A lone histidine sits in a loop at this otherwise helical site, in a landscape of glutamates and lysines. It belongs to the IIA component of the lichenan-specific phosphotransferase system from Bacillota, and the binder was an antibody Fv. Every structure and every change in binding described here came from a computational model, not from measurement.

Target sequence: MEEVLMEIIANAGSARSKAMESIVKVKNGHSELAKNSIEEANTFLEKAYNVQTKLIQDEVAGNKTELNLLMVHAQDHLMNAMTVRDLAEEIVEIYERFS

Starting Fv: VH: EVQLQESGPSLVKPSQTLSLTCSVTGDSITSDLWSWIRKFPGNKLEYMGYINDEGKSYYHPSLKSRISITRDTSKNQYYLQLNSVTTEDTATYYCARGSLKYWGQGTSVTVSS VL: DIVLTQSPATLSVTPGDSVSLSCRASQSVRLSLHWYQQKSHESPRLLIKYADILLSGIPSRFSGSGSGTDFTLSINSVETEDFGMYFCQQSRTTLKTFGGGTKLEIK

Predicted starting complex, target first:
């Protein structure tokens, strides 16, 4: 269980890092590299989301999972990374149009 | 300003590997995303793939089994290899910088025996 | 894969006519749709970026409109130098796609 939750946190962290990197790239005039970084962030989010989906499927199938702080922490990282990715995508689009 | 120039053979036999070079001047190839595009007889354009600043390559799914895009940062060049070519690969091949504002002149490649 | 469908395939006009070229995307590309002109033996030339932004040096008779899935390139009063191929291209994804092109030819 801890290893699974750390996988979510690691992938969410990598996704957030790539999303923030995209903002740096587009601010430096490299919009195509920025979009590539967003796509890499999406790949990391997909990995984290697949792990979370498996946990939800197990719970629906009757395999009880105790709620703990590590699980809440993992969810926070995932949701934050998704939000940062969504906003980074909008920022990149703004720079692409008006750069 | 950035300039791109394609080079390579104009004639390749079927089943062989097509190898092209794009020479870039005016900026480092590690500072952007670099593409290969081809135009078929009949004026259809196909985006083949790209190489990013970290040297990772991404390919159109239809070509993924046969295509390789690589680079040599010391020469400021990037390369296209297309394996097992057929007459259907006859096209004008272009290299282009990321946003496709800057293109090379194009190089005409014919695949025939 | 985002498919771009251009229509018509060929447009025959007399200089002075005004024309509209269509590009339809299989899914939303938001505003990430660009228009190129390609004349014989030349590389593609970017005319309009992001649906409606005319590049510097392109005549004002060219204009673009649309968003999401439906886009239009308009040429007001076609000139003889405008004949050639026109392509739309999406950049919503880094693996870009092009439309099949519209050939603008003299009637």
């Amino acid at each position: 269980m801890e290893e699974v939750l750390m996988e979510i946190i690691a992938n969410a962290g990598s996704a957030r890092s790539k999303a923030m990197e995209s903002i740096v790239k587009v601010k430096n005039g490299h919009s195509e590299l920025a979009k590539n970084s967003i796509e890499e962030a999406n790949t990391f989010l997909e990995k984290a989301y697949n792990v979370q989906t498996k946990l939800i499927q197990d719970e629906v199938a009757g395999n009880k999972t105790e709620l703990n702080l590590l699980m809440v922490h993992a969810q926070d990282h995932l949701m934050n990374a998704m939000t940062v990715r969504d906003l980074a995508e909008e920022i990149v689009e703004i720079y692409e149009r008006f750069s | 300003e950035v300039q791109l120039q394609e080079s390579g053979p104009s004639l390749v036999k079927p089943s062989q590997t097509l190898s092209l070079t794009c020479s870039v001047t005016g900026d480092s190839i590690t500072s952007d995303l670099w593409s290969w595009i081809r135009k078929f007889p009949g004026n259809k354009l196909e985006y083949m793939g790209y190489i990013n600043d970290e040297g990772k390559s991404y390919y159109h799914p239809s070509l993924k089994s046969r295509i390789s895009i690589t680079r040599d940062t010391s020469k400021n060049q990037y390369y296209l290899q297309l394996n097992s070519v057929t007459t259907e690969d006859t096209a004008t091949y272009y290299c282009a910088r990321g946003s496709l504002k800057y293109w090379g002149q194009g190089t005409s490649v014919t695949v025939s025996s | 894969d985002i498919v771009l469908t251009q229509s018509p395939a060929t447009l025959s006009v007399t200089p002075g006519d005004s024309v509209s070229l269509s590009c339809r995307a299989s899914q939303s590309v938001r505003l990430s749709l660009h228009w190129y002109q390609q004349k014989s033996h030349e590389s593609p030339r970017l005319l309009i970026k992001y649906a409606d932004i005319l590049l510097s040096g392109i005549p004002s008779r060219f204009s673009g409109s649309g968003s999401g899935t439906d886009f239009t390139l308009s040429i007001n009063s076609v000139e003889t130098e405008d004949f050639g191929m026109y392509f739309c291209q999406q950049s919503r994804t880094t693996l870009k796609t092009f439309g099949g092109g519209t050939k603008l030819e003299i009637k």

Numbering is sequential along each chain and follows no antibody scheme. In the starting model, the heavy chain faced target H30, E32, L33 and N36, reaching out to K18, K25 and E40. The light chain met target E32, K35 and E39 through CDR-L3, and the helix bearing E90 to R97 through CDR-L1 and CDR-L2. Each step was made on the incumbent, the best design up to then.

## Step 1: light-chain R30G+R92F

Light-chain R30 formed salt bridges with target E90 and E93, while R92 only grazed target E89. Exchanging them for glycine and phenylalanine gave a predicted loss. Neither newcomer kept a lasting contact. Stripping positive charge from opposite a cluster of glutamates was the likely cost, though it could not be assigned to either arginine.

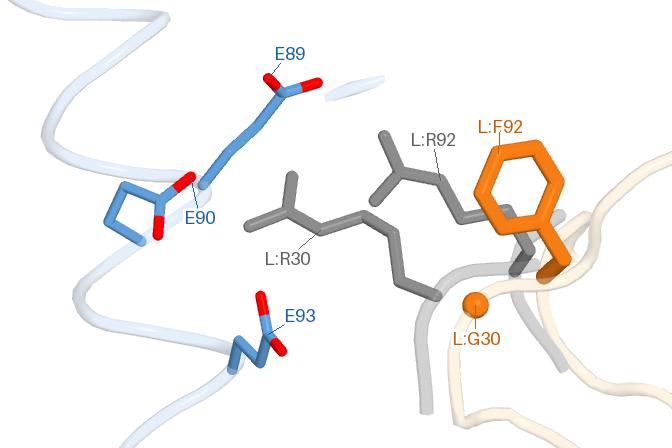
Light-chain R30G+R92F beside target E89, E90 and E93, with old side chains gray, new ones orange and target residues blue. Only one of the repeated predictions is pictured each time, with dashes for its possible hydrogen bonds; the text counts only contacts that most of the models share.

## Step 2: heavy-chain G98L with light-chain L31M

Heavy-chain G98, in CDR-H3, brushed target E32, and light-chain L31 rested against target R97. The double mutant was expected to be a much weaker binder. It could not be placed reliably on the target, leaving no contacts to read. Perhaps leucine needed room that glycine had left free, but the methionine could not be excused.

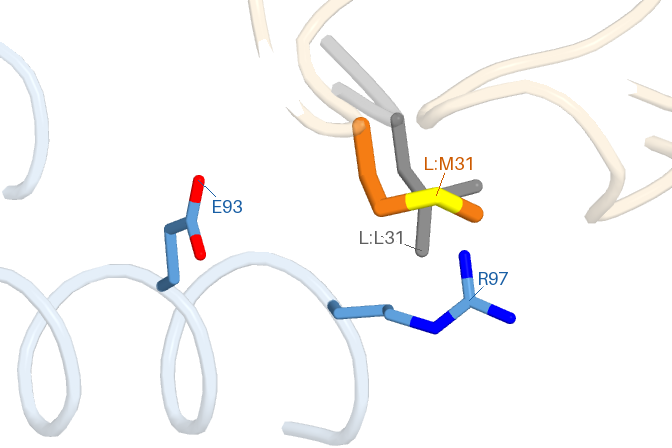
Light-chain L31M with target E93 and R97.

## Step 3: heavy-chain Y50D+D53T

Both mutations fell in CDR-H2, where heavy-chain Y50 lay against target N36 and hydrogen-bonded to it, and D53 paired with target K25 while touching L33. A large predicted loss followed. Again no trustworthy complex emerged. Plausibly, aspartate was too short to stand in for tyrosine, and neutral threonine could not replace the charge pairing.

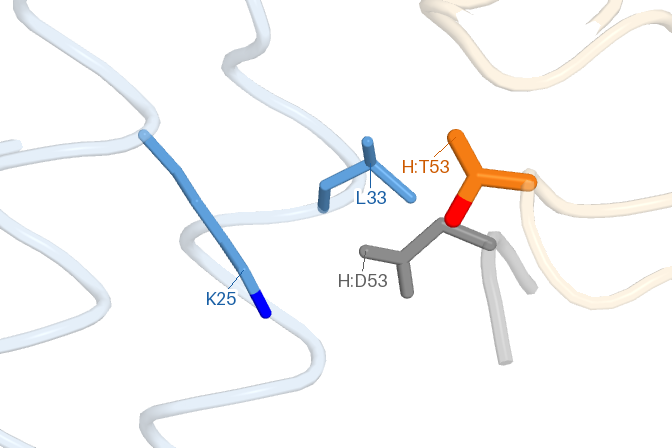
Heavy-chain D53T with target K25 and L33.

## Step 4: light-chain L31S+S91Y

Light-chain L31 leaned on target R97, and S91 hydrogen-bonded to target K35, through both backbone and side-chain contacts. This pair brought a predicted gain and became the incumbent.

The new S31 only skimmed target E93. Y91 kept the backbone bond to K35 and laid its ring against target E96. Light-chain Y50 shifted from E96 to E93, giving up its backbone bond with R97, and light-chain K49 reached the backbone of target S99. The added packing may have helped, as may a small polar residue replacing leucine on so charged a surface.

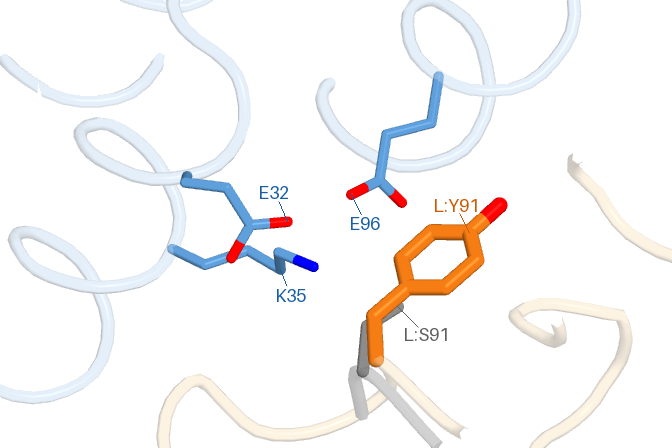
Light-chain S91Y with target E32, K35 and E96.

## Step 5: light-chain S32P+T94F

Light-chain S32 had only a glancing contact with target E96, whereas T94 nestled against target K35, N36 and E39 and hydrogen-bonded to E39. The variant was expected to be a weaker binder than the incumbent.

P32 made no steady contact, and F94 merely lay against E39. Some contacts appeared elsewhere, but the backbone bonds with target H30 and K35 went. Phenylalanine has no hydroxyl to offer a carboxylate, and proline may also have strained CDR-L1.

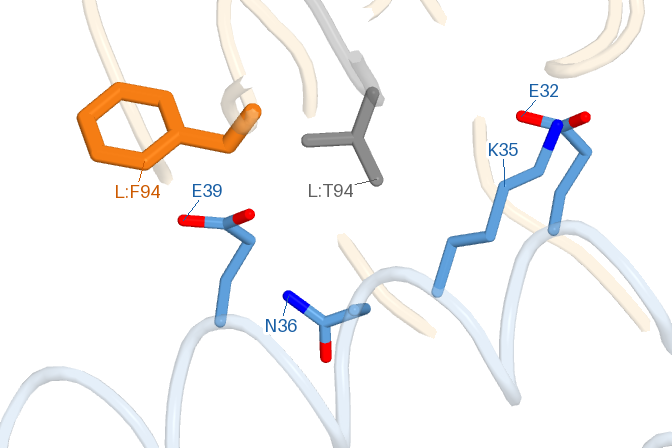
Light-chain T94F with target E32, K35, N36 and E39.

## Step 6: light-chain Y91S+K96R

Light-chain Y91 touched target E96 and made a backbone bond with K35, while light-chain K96 formed a salt bridge with target E32. Restoring the serine and introducing arginine produced a predicted loss.

S91 recovered its earlier bonds to K35, and light-chain Y50 returned to E96. R96 still paired with E32 but also brought its charge close to target K35. That repulsion was a possible cause, as was the missing tyrosine ring.

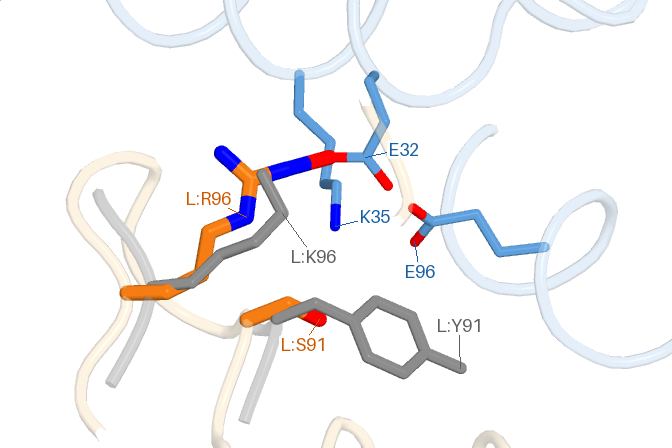
Light-chain Y91S+K96R with target E32, K35 and E96.

## Step 7: heavy-chain S31K+Y58T

Heavy-chain S31 made a backbone hydrogen bond with target H30, and Y58 hydrogen-bonded to target E40. Predicted binding was essentially unchanged, so the incumbent stayed. K31 preserved the H30 bond, as one might expect of a backbone interaction. T58 lost touch with the target, suggesting that the tyrosine's bond was worth little, unless the lysine compensated.

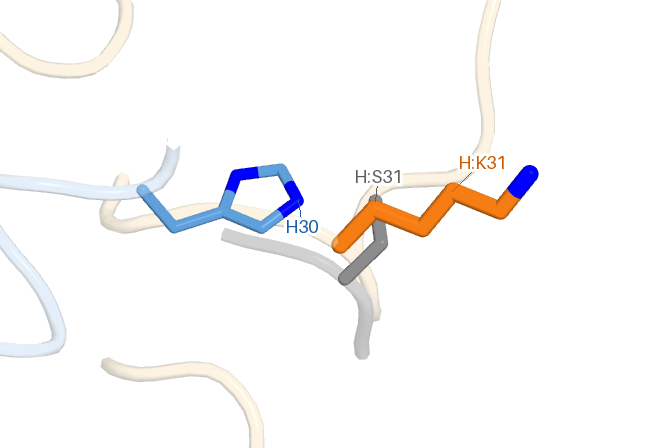
Heavy-chain S31K with target H30.

## Step 8: heavy-chain Y58G with light-chain Y91S

Heavy-chain Y58 was still bonded to target E40, and light-chain Y91 still met target K35 and E96. The resulting design was expected to be a stronger binder and took over as incumbent, carrying light-chain L31S and heavy-chain Y58G, with serine back at light-chain position 91.

G58 had no stable contact. S91 regained its bonds to K35, light-chain Y50 bonded to E96 again, and heavy-chain L33 extended its packing to target N36, although heavy-chain K56 came near the like charge of target K18. Removing a bulky ring may have let the heavy chain settle differently. Since Y91S also appeared in step 6, the different outcomes probably reflected its partners, K96R and Y58G.

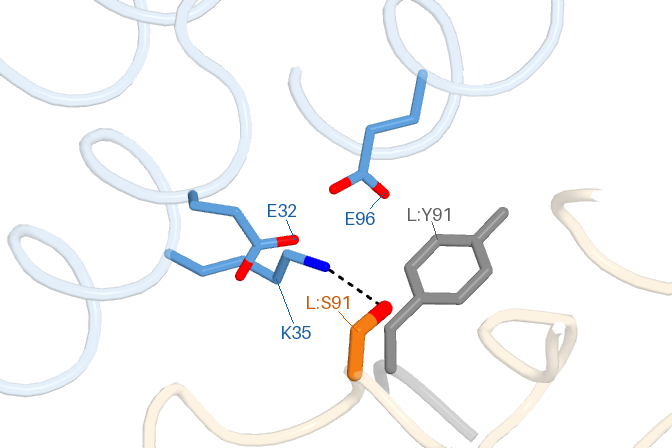
Light-chain Y91S with target E32, K35 and E96.

## Step 9: heavy-chain L33R with light-chain S91T

Heavy-chain L33 sat against target E32, L33 and N36, and light-chain S91 held target K35. The model predicted a large loss.

R33 found a salt bridge with E32 and a hydrogen bond with N36, but T91 scarcely reached K35. CDR-H2 also lost the bond from heavy-chain Y50 to N36 and its salt bridges with target K18 and K25. The long arginine may have won its own contacts at its neighbours' expense, while threonine's extra methyl may have spoiled the fit at K35.

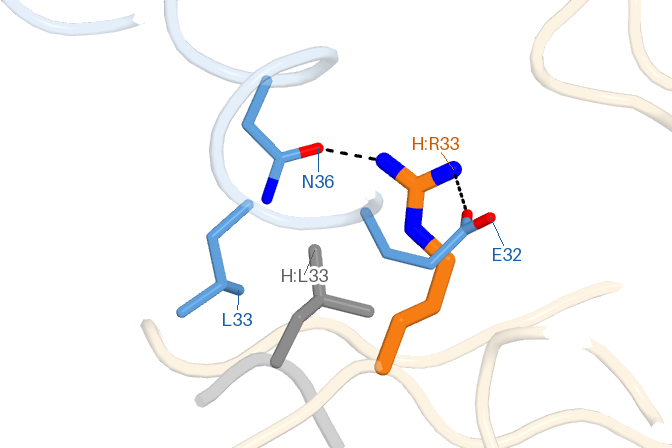
Heavy-chain L33R with target E32, L33 and N36.

## Step 10: heavy-chain N52D with light-chain Y50W

Heavy-chain N52 hydrogen-bonded to target N36. Light-chain Y50 lay on target E96, bonded to it, and made a backbone bond with R97. Here the expectation was a far weaker binder.

D52 kept the N36 bond but put negative charge near target E40. W50 packed against E93 and E96 and kept the R97 bond, without hydrogen-bonding to E96. Heavy-chain D53 lost target K25, and heavy-chain L33 lost much of its packing. With the damage concentrated on the heavy-chain side, repulsion at D52 seemed the likelier explanation.

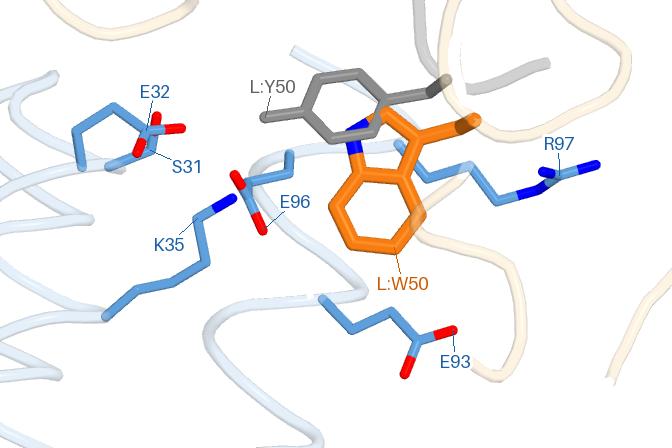
Light-chain Y50W with target S31, E32, K35, E93, E96 and R97.

## Step 11: heavy-chain D53F with light-chain S91T

Heavy-chain D53 paired with target K25 and touched target L33, while light-chain S91 bonded to K35. The predicted loss was large.

F53 packed against target E32 and L33 but could form no salt bridge, and T91 again made only faint contact with K35. Heavy-chain L33 and Y50 both lost hold of N36. New hydrophobic contact apparently could not repay the polar bonds surrendered, though S91T, shared with step 9, might have explained much of both results.

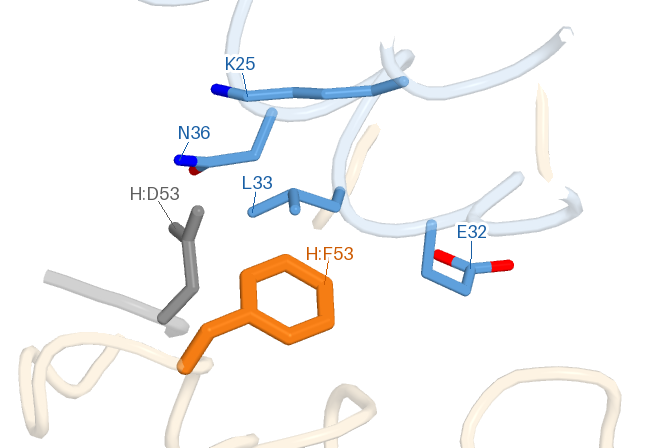
Heavy-chain D53F with target K25, E32, L33 and N36.

## Step 12: heavy-chain Y50V with light-chain R30K

Heavy-chain Y50 hydrogen-bonded to target N36, and light-chain R30 bridged target E90 and E93. This combination was expected to be a much weaker binder. K30 retained the salt bridges, whereas V50 made no steady contact. That pointed to the missing tyrosine, in keeping with step 3, although lysine might have been an imperfect substitute for arginine.

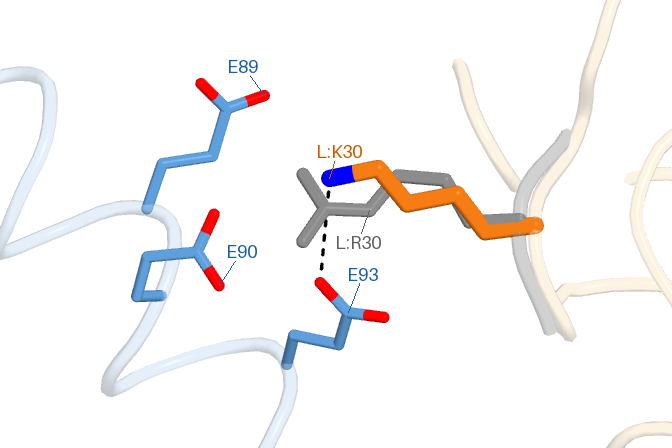
Light-chain R30K with target E89, E90 and E93.

## Step 13: heavy-chain D32E with light-chain Y50W

Heavy-chain D32 lightly touched target H30 and L33, and light-chain Y50 engaged target E96 and R97. No appreciable gain or loss was predicted, and the incumbent stood.

The longer E32 hydrogen-bonded to H30. W50 lay across E96 and R97, keeping the backbone bond but not the bond to E96. Tryptophan therefore looked tolerable, which deepened the suspicion of N52D in step 10, unless the new histidine bond masked a cost.

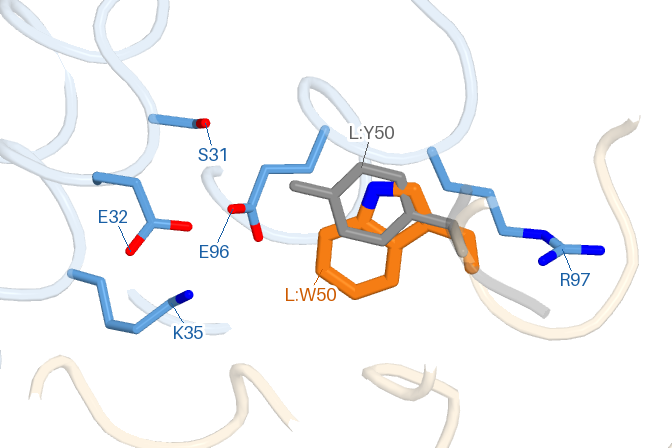
Light-chain Y50W with target S31, E32, K35, E96 and R97.

## Step 14: heavy-chain D32A with light-chain R30M

Heavy-chain D32 lay at the fringe of target H30 and L33, while light-chain R30 paired with E90 and E93. Together the mutations gave a predicted loss. A32 touched the target as lightly as aspartate had, but M30 only brushed E93. Methionine offers length without charge, so the missing salt bridges were the probable cause.

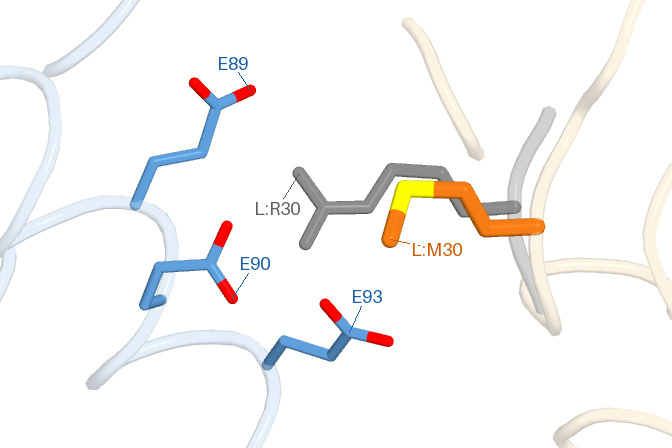
Light-chain R30M with target E89, E90 and E93.

## Step 15: heavy-chain S31Y with light-chain R30F

Heavy-chain S31 made its backbone bond with target H30, and light-chain R30 its salt bridges with E90 and E93. A weaker binder was expected from this pair. Y31 kept the H30 bond, but F30 had no lasting contact, and heavy-chain L33 slipped off target N36. As in steps 1 and 14, an uncharged residue seemed a poor match for the glutamates.

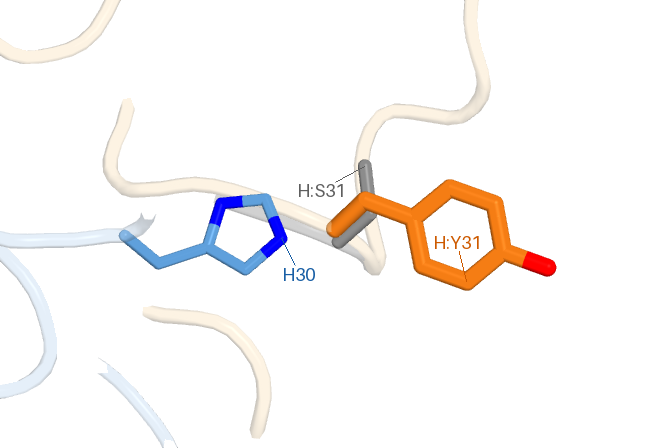
Heavy-chain S31Y with target H30.

## Step 16: heavy-chain L33Y with light-chain K96T

Heavy-chain L33 fitted against target E32, L33 and N36, and light-chain K96 lay along target E32 in a salt bridge. The outcome was a large predicted loss, with no dependable model of the complex. Both mutations converged on E32, so crowding by tyrosine, loss of the lysine's charge, or both could have been responsible.

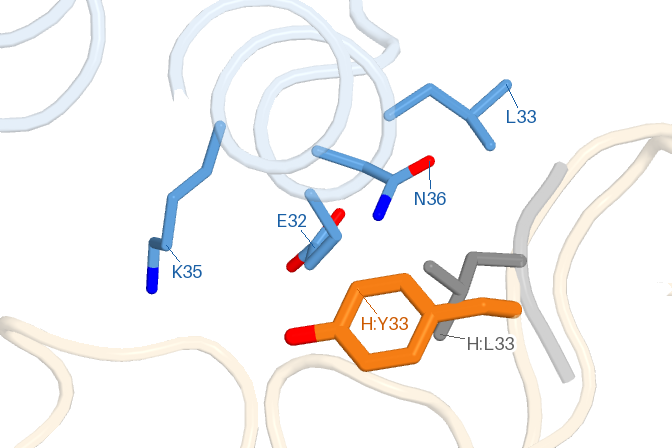
Heavy-chain L33Y with target E32, L33, K35 and N36.

## The resulting design

The best design was that of step 8, which differed from the start only by heavy-chain Y58G and light-chain L31S. It was expected to be a stronger binder than the starting Fv, and its interface was modelled with confidence.

Final Fv: VH: EVQLQESGPSLVKPSQTLSLTCSVTGDSITSDLWSWIRKFPGNKLEYMGYINDEGKSGYHPSLKSRISITRDTSKNQYYLQLNSVTTEDTATYYCARGSLKYWGQGTSVTVSS VL: DIVLTQSPATLSVTPGDSVSLSCRASQSVRSSLHWYQQKSHESPRLLIKYADILLSGIPSRFSGSGSGTDFTLSINSVETEDFGMYFCQQSRTTLKTFGGGTKLEIK

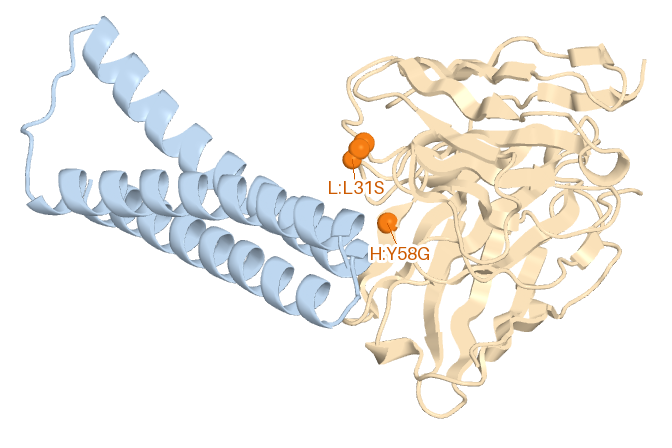
The final complex, with the target pale blue, the binder pale orange and side chains that differ from the start as orange spheres.

## What the target wants

The predictions favored a polar, charge-matched interface around a small patch of packing, with the caveat that every mutation was tested with a partner. On the heavy chain, that meant leucine at 33 against target E32, L33 and N36, tyrosine at 50 and neutral asparagine at 52 bonding to N36, and aspartate at 53 facing K25. On the light chain, it meant a positive residue at 30 for target E90 and E93, lysine at 96 for E32, and threonine's hydroxyl at 94 for E39. Serine or tyrosine at 91 could bond to K35, and an aromatic ring at 50 covered E96.

There appeared to be latitude at heavy-chain 31, whose contact ran through the backbone, and small residues were accommodated at heavy-chain 58 and light-chain 31. The predictions argued against added bulk at heavy-chain 33, threonine at light-chain 91, new like charges near target E40 or K35, and trading salt bridges or hydrogen bonds for hydrophobic side chains.